A lone tryptophan sits on a helix of our target, the muconolactone isomerase domain-containing protein of Candidatus Methanomassiliicoccus intestinalis. The site around it is mostly helical and rich in acidic side chains. All structures and binding outcomes here are predicted by computation, and none comes from an experiment.

Target sequence: MKFLALMKINNDGIGNNDEENRKILTEKIIPGLKILESWEADGKLEGGLFHGQRSAVLIVEAESLDELDGMMETLHLNGAFDADIIELQPISDALAKDEEVLKTLDSSDA

Starting antibody Fv: VH: QVQLQQSGAELVRPGTSVKVSCKASGYSFTFFPYEWIKQRPGQGLEWIGVIEIVIGNTNYNEKFRVKATLTADKSSSTAYMQLSSLTSDDSAVYFCARAFLHYWGQGTLVTVSA VL: DIVMTQAAPSVPVTPGESVSISCRSSKSLKRGGYDNYLFWFLQRPGQSPQVLIYRDTKRASGVPDRFSGSGSGTAFTLRISRVEAEDVGVYYCMQKLDSTKTFGSGTRLEIK

Folding the sequences together gives this model.
């Protein structure tokens, strides 16, 4: 199954001074990026972060919602990110549905 | 099938340490964090902490930060919890669970007896 | 830490009747204005806990539709209709808003 993950840094990922920012980098940001890098290397996700901001767009391949939830919890523990998760369908499934709809509309005109 | 198999019951003396194991099978060990929960006899559930497997980071309930140490071994797909400086208050059943607590081990009874 | 309060330590019920179990949180459990990150568990005698409801209203796989959850940010209810003998046990609420998790003290369901 494929999922879109839209990730953004939250307030815990923004410090008020150099000491807080160093701590956030070492405890949250860098650990989270290392995890994303590991999963990318394993072929479990693709995508990237936006230039100039702490946001990411990822396509994640997971066998179940449980697997996806586990991966997102891992990131939550090691990053200061919030994520919106959107299930994706194959383009072929969407095409097949619309072809069926067209057949229904054509039958109505007869 | 996801299974979490915990090590057997422990009878230990005060002041010693004990290490409880939680072996995962049926799925990729590294895709999930593992959580530990304490339940004293006739009491409720207390969350101890969580370990994630990719880099080994942990987060603890403040109450347990000194008492418990969470580790994992990727090669054996096993999470561990060590309890130190045991007292009778540590006598409990300890559960491991996979993240979101959908899958739980069977529990490990730890009895601290003078 | 977010404090989870289950005021009733036990609730008696007659088989076939309905019951509600209440839980309150010390702060809102909404994330991003979305679902409440509240979970309900049942622990039957001698067993590990099992999840019944996740994210306030969603039934876990295999959980009968006579179990339902509802809530309003800080006040949450688990409703069990047509209670059966197998429903005996202790019901816990739990919050998962942050990485730290906290449980309510539990409510024992007792058959009269």
């Amino acid at each position: 199954m494929k999922f879109l993950a839209l990730m953004k840094i939250n307030n815990d990922g923004i410090g008020n001074n150099d000491e807080e920012n160093r701590k956030i980098l070492t405890e949250k940001i860098i650990p989270g990026l290392k995890i994303l890098e590991s999963w990318e290397a394993d072929g479990k996700l693709e995508g990237g972060l936006f230039h100039g901001q702490r946001s990411a767009v990822l396509i994640v391949e997971a066998e179940s919602l449980d697997e996806l939830d586990g991966m997102m919890e891992t990131l939550h523990l090691n990053g200061a990110f919030d994520a919106d998760i959107i299930e994706l369908q194959p383009i072929s499934d969407a095409l097949a549905k619309d072809e069926e709809v067209l057949k229904t509309l054509d039958s109505s005109d007869a | 099938q996801v299974q979490l198999q915990q090590s057997g019951a422990e009878l230990v003396r005060p002041g010693t340490s004990v290490k409880v194991s939680c072996k995962a099978s049926g799925y990729s060990f590294t895709f999930f964090p593992y959580e530990w929960i304490k339940q004293r006899p006739g009491q409720g559930l207390e969350w101890i902490g969580v370990i994630e497997i990719v880099i080994g980071n942990t987060n603890y309930n403040e109450k347990f930060r000194v008492k418990a140490t969470l580790t994992a071994d990727k090669s054996s797909s096993t999470a561990y919890m060590q309890l130190s400086s045991l007292t009778s208050d540590d006598s409990a059943v300890y559960f491991c669970a996979r993240a979101f607590l959908h899958y739980w081990g069977q529990g490990t009874l730890v009895t601290v007896s003078a | 830490d977010i404090v989870m309060t289950q005021a009733a330590p036990s609730v008696p019920v007659t088989p076939g009747e309905s019951v509600s179990i209440s839980c309150r949180s010390s702060k809102s459990l909404k994330r991003g204005g979305y679902d409440n990150y509240l979970f309900w568990f049942l622990q039957r005698p001698g067993q590990s806990p099992q999840v019944l409801i996740y994210r306030d209203t969603k039934r876990a796989s295999g959980v009968p539709d006579r179990f339902s959850g509802s809530g309003s940010g800080t006040a949450f209810t688990l409703r069990i209709s047509r209670v059966e003998a197998e429903d005996v046990g202790v019901y816990y609420c739990m919050q998962k808003l942050d990485s730290t998790k906290t449980f309510g003290s539990g409510t024992r369901l007792e058959i009269k």

Binder residues are marked HC (heavy chain) or LC (light chain) and numbered sequentially along each chain, not by an antibody scheme. Unmarked residues are the target's. At the start, HC F31 rests against the tryptophan, W39, while HC R98 pairs with D66 and LC K96 with E73. Each mutant is built on the current lead, initially this Fv, and compared with it. Changes arrive together, so their individual roles can only be inferred.

HC F32I with HC P33V, both in CDR-H1, is predicted to weaken binding. In the lead, HC F32 lies across D66, E67 and G70, and HC P33 against E73 and T74. The mutant has no reliable pose, so its contacts are unknown. Two branched side chains may fit this helix less well than a flat ring and a compact proline.

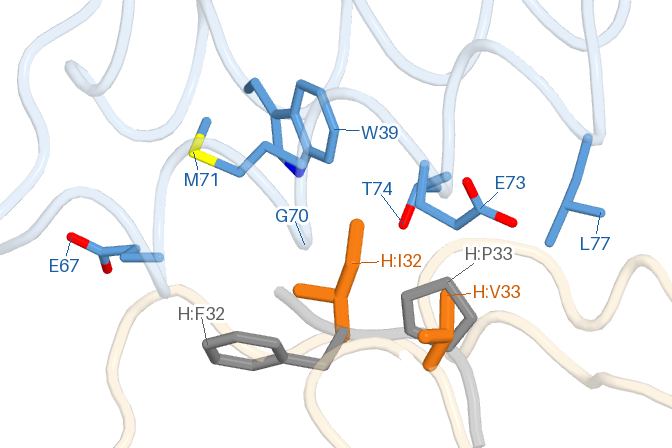
HC F32I and P33V overlaid on the earlier pose near E67, G70, E73 and T74, with old side chains gray, new ones orange and target residues blue. Each close-up shows one of several predicted models, with close polar atoms joined by dashes; only those that persist from model to model count as bonds in the text.

Combining HC N57D in CDR-H2 with LC R31S in CDR-L1 gives a predicted loss. HC N57 hydrogen-bonds to N78 in the lead, and LC R31 grazes H76. The mutant cannot be placed with confidence, but both changes make the binder more negative, which plausibly suits an acidic site poorly.

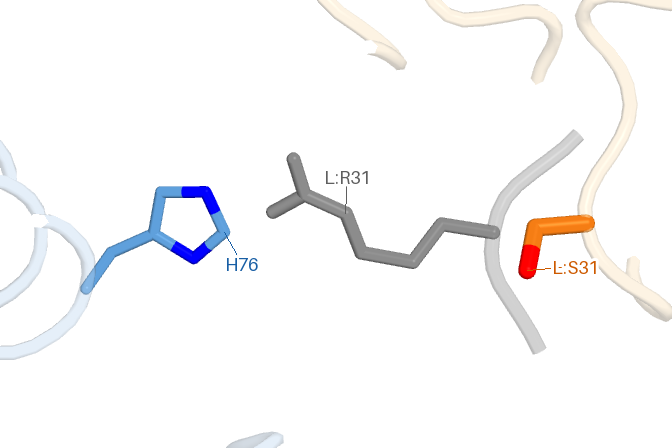
LC R31S overlaid on the earlier pose, beside H76.

With HC I55L in CDR-H2 and LC G33N in CDR-L1, predicted affinity rises. The leucine keeps the isoleucine's contacts with P31 and I35 and adds K34, perhaps because branching farther from the backbone extends its reach along the helix. LC 33 makes no lasting contact in either form. Elsewhere, HC N59 meets L77 and LC Y34 meets D84. This mutant becomes the current lead.

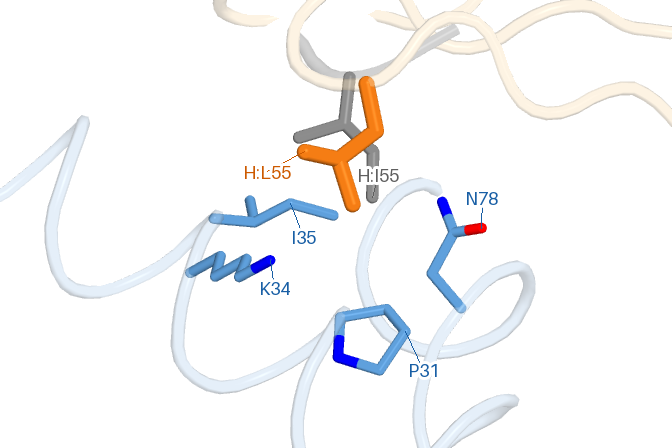
HC I55L with P31, K34, I35 and N78.

The modelled interaction gets much weaker with HC V54L, LC R31D and LC S61F. In the lead, HC V54 of CDR-H2 touches I35, LC R31 hydrogen-bonds to H76, and LC S61 of CDR-L2 bonds to D66 through both backbone and side chain. No dependable pose emerges. Phenylalanine has no hydroxyl to offer D66, and the charge reversal may also hurt.

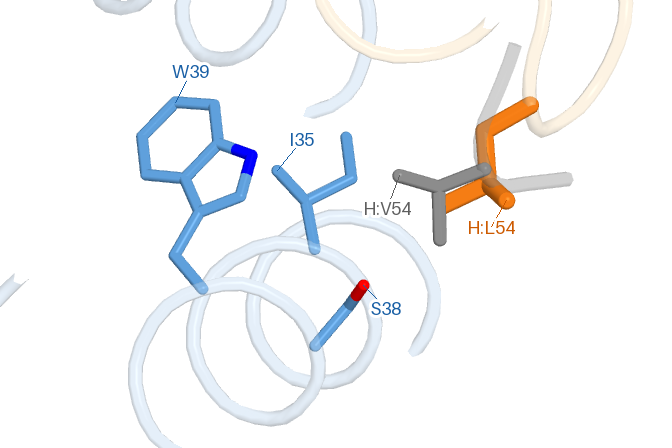
HC V54L with I35, S38 and W39.

HC F31Y and HC P33A in CDR-H1, together with LC G32S in CDR-L1, bring a predicted gain. The tyrosine keeps the ring's packing on W39, D42 and K44 and adds a hydrogen bond to D42. The alanine gives up contact with E73 but forms a backbone hydrogen bond to T74, plausibly through the amide hydrogen that proline lacks. LC S32 bonds to D82, where glycine had no steady partner.

LC R31 also bonds to the backbone of N78. Against this, HC V50 and HC E52 lose contact with L77, the latter with T74 too, and HC E35 comes near the like-charged E73. All three changes carry forward.

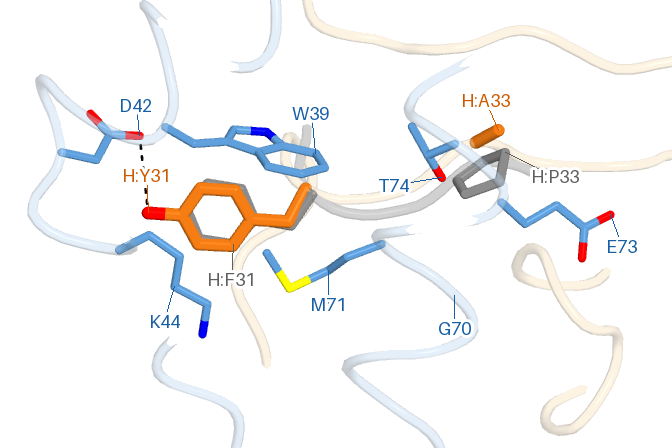
HC F31Y and P33A among W39, D42, K44, E73 and T74.

Predicted affinity falls sharply for HC V54W with LC R31N. The valine sits against I35 and S38, and the arginine supplies that bond to the N78 backbone. The mutant's placement is uncertain. An indole may be too large for the valine's space, and asparagine has neither the reach nor the charge of arginine.

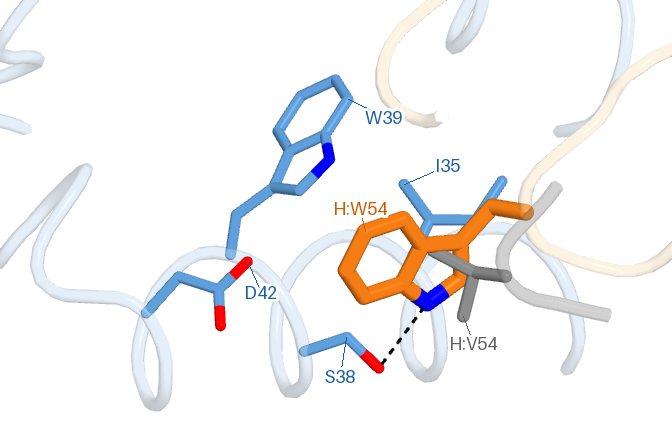
HC V54W with I35, S38, W39 and D42.

Two changes in CDR-H2, HC L55P and HC N57F, produce a large predicted loss. The lead's leucine covers P31, K34 and I35, while its asparagine now only brushes P31 and H76. With no trustworthy pose, we can only suggest that proline shortens the nonpolar reach and constrains the loop, or that the added ring finds no room.

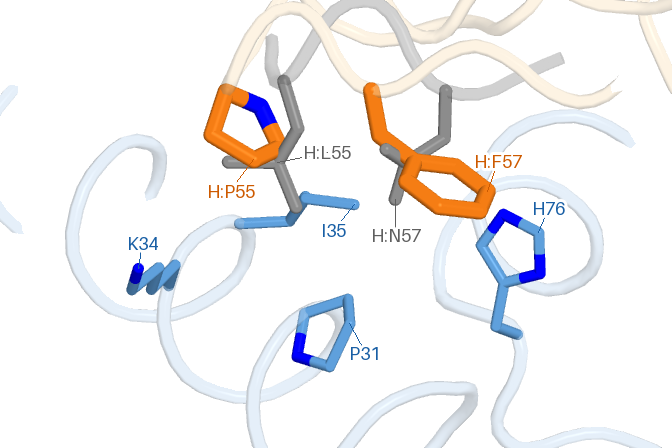
HC L55P and N57F with P31, K34, I35 and H76.

HC A33L in CDR-H1 with HC H102Y in CDR-H3 is predicted to weaken binding greatly. In the lead, the alanine lies close against T74, and the histidine contacts and hydrogen-bonds to D66. Both replacements are larger and might crowd this helix, though the mutant's pose is too uncertain to show it.

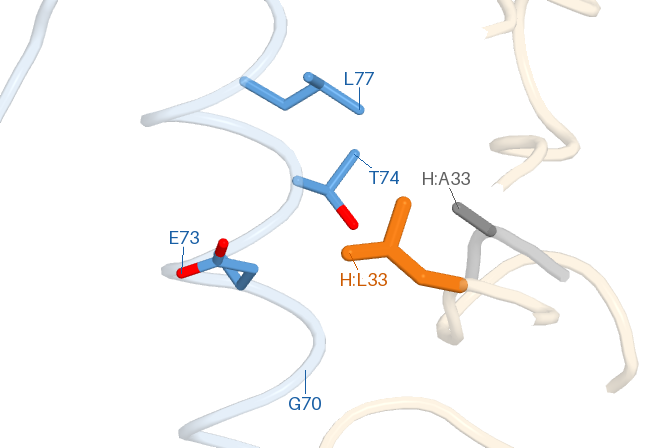
HC A33L with G70, E73, T74 and L77.

For HC F100G in CDR-H3 with LC S99E in CDR-L3, predicted affinity increases substantially. The phenylalanine rests on D69, whereas the glycine only skims D69, G70 and E73. D69 now gains a hydrogen bond from HC H102 and contact with the framework residue LC Y54. Removing a nonpolar ring may open this carboxylate to better partners. LC E99 lightly touches K28, where the serine made no steady contact. This is now the current lead.

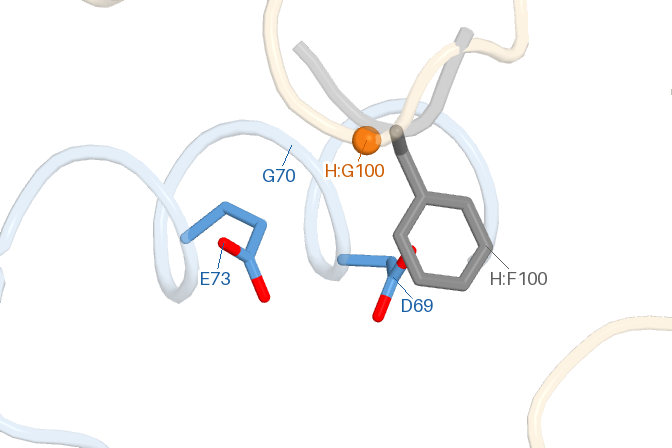
HC F100G with D69, G70 and E73.

The modelled interaction gets stronger with HC V54I, LC D35E, LC Y37W and LC L97Y. The isoleucine keeps the valine's contact with S38 but not with I35. None of the three original LC residues has a steady partner. Now, in CDR-L1, LC W37 lies against N78 and LC E35 grazes A83, while LC Y97 in CDR-L3 grazes D12. LC N33 gains contact with D82 as LC Y34 leaves D84.

Longer side chains may help the LC reach the target. At HC 54, isoleucine shares valine's branching next to the backbone, which leucine and tryptophan lack, so shape may matter there. All four changes are kept.

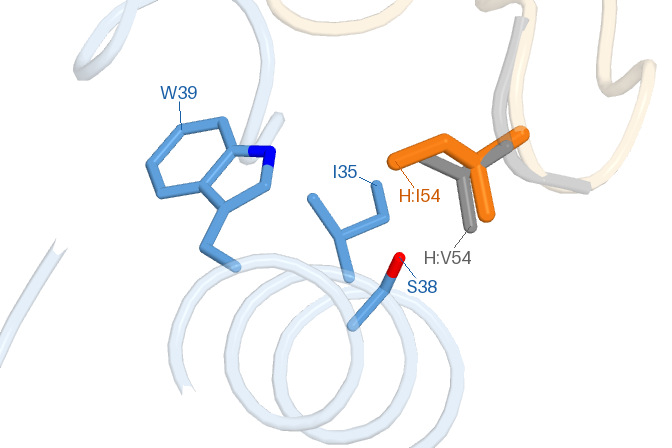
HC V54I with I35, S38 and W39.

A large predicted loss follows HC Y31K with HC A33L in CDR-H1. The lysine keeps contact with K44 and M71 and gains a salt bridge to E67 and a backbone bond to T74, but loses the tyrosine's contacts with W39 and D42. The leucine retains the alanine's contacts with T74. A new charge pair apparently does not make up for the missing ring, although the leucine's bulk may share the blame.

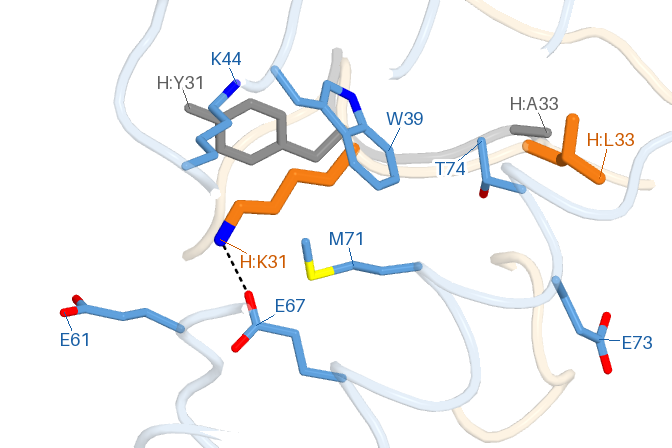
HC Y31K and A33L among W39, K44, E67, M71 and T74.

With HC A99D in CDR-H3 and LC S32Y in CDR-L1, predicted affinity decreases markedly. The alanine skims G70, E73 and T74, but the aspartate skims only G70 and brings negative charge toward an acidic helix. The tyrosine lies against K8 and D82 without the serine's hydrogen bond to D82, and HC H102 loses its bond to D66. Extra packing seems a poor trade for these polar links.

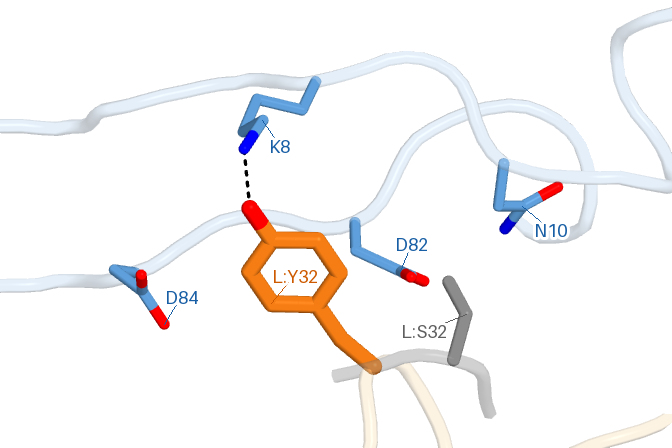
LC S32Y with K8, N10, D82 and D84.

Pairing HC Y31G with HC A33Y in CDR-H1 makes the modelled interaction far weaker. Glycine offers only a backbone bond to W39 in place of the ring's broad contact. The new tyrosine touches E73, T74 and L77 and hydrogen-bonds to E73, but the alanine's backbone bond to T74 is gone. Nearby contacts shift, with HC F32 leaving E67 and HC I54 replacing HC E52 on I35. The loop appears to need its ring at HC 31 rather than HC 33.

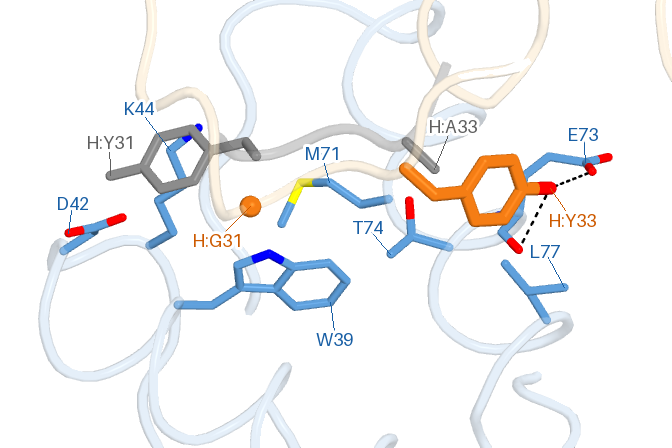
HC Y31G and A33Y among W39, D42, E73, T74 and L77.

HC Y31D, HC G100R and LC W37S together are predicted to weaken binding considerably, and no convincing pose results. The changes remove the rings that meet W39 and N78, put a carboxylate where tyrosine bonds to D42, and restore bulk beside D69. Any attraction between the arginine and the acidic helix appears insufficient to compensate.

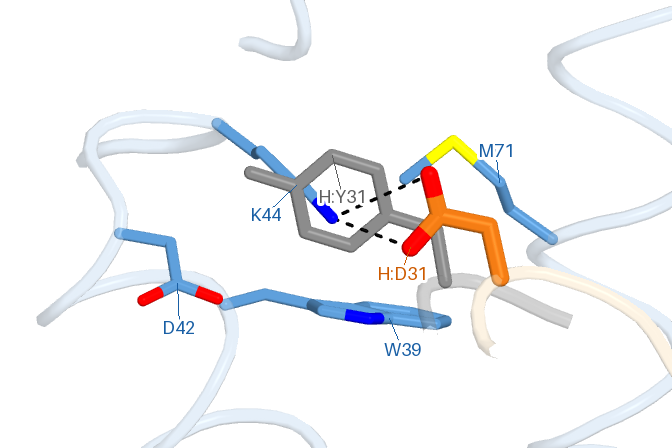
HC Y31D with W39, D42, K44 and M71.

Predicted affinity falls steeply with HC F32G in CDR-H1 and HC L55F in CDR-H2. HC F32 covers E67, G70 and M71, whereas glycine merely brushes T74. Phenylalanine at HC 55 keeps K34 and I35 but misses P31. LC N33 also loses contact with D82, and LC E35 approaches the like-charged D84. Reduced packing on both helices is a likely cause.

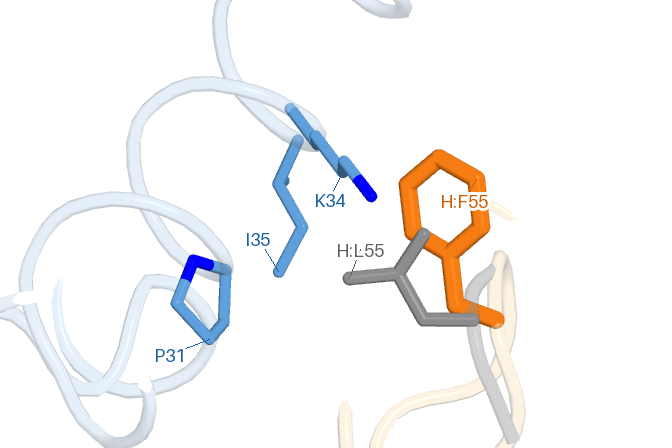
HC L55F with P31, K34 and I35.

The best design overall is the current lead, with a confidently modelled interface and a large predicted gain over the start. It carries HC F31Y, P33A, V54I, I55L and F100G, and LC G32S, G33N, D35E, Y37W, L97Y and S99E.

Final sequence: VH: QVQLQQSGAELVRPGTSVKVSCKASGYSFTYFAYEWIKQRPGQGLEWIGVIEIILGNTNYNEKFRVKATLTADKSSSTAYMQLSSLTSDDSAVYFCARAGLHYWGQGTLVTVSA VL: DIVMTQAAPSVPVTPGESVSISCRSSKSLKRSNYENWLFWFLQRPGQSPQVLIYRDTKRASGVPDRFSGSGSGTAFTLRISRVEAEDVGVYYCMQKYDETKTFGSGTRLEIK

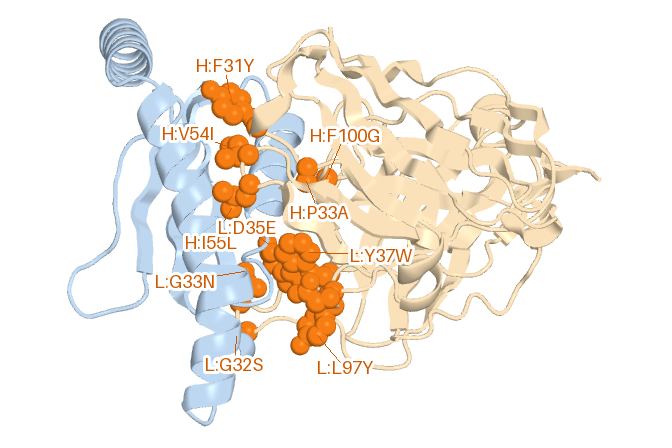
The final complex, with the target pale blue, the binder pale orange and side chains that differ from the start as orange spheres.

For this target, the predictions favor aromatic rings at HC 31 and HC 32: tyrosine against W39 with a hydrogen bond to D42, and phenylalanine over E67, G70 and M71. They favor alanine at HC 33, bonded through its backbone to T74, and glycine at HC 100 beside D69. Valine or isoleucine at HC 54 and leucine at HC 55 suit the helix running from P31 to S38, and tryptophan at LC 37 suits N78.

The acidic residues call for donors and positive charges. In the final model, HC H102 bonds to D66 and D69, LC S61 to D66, and LC S32 and LC N33 to D82. Salt bridges join LC R31 to D12, LC R55 to D69 and LC K96 to E73, while LC E99 pairs with the basic K28.

The predictions argue against removing either CDR-H1 ring, replacing LC R31, adding bulk at HC 33 or HC 100, putting large rings at HC 54 or HC 55, and placing new carboxylates beside D42 or E73.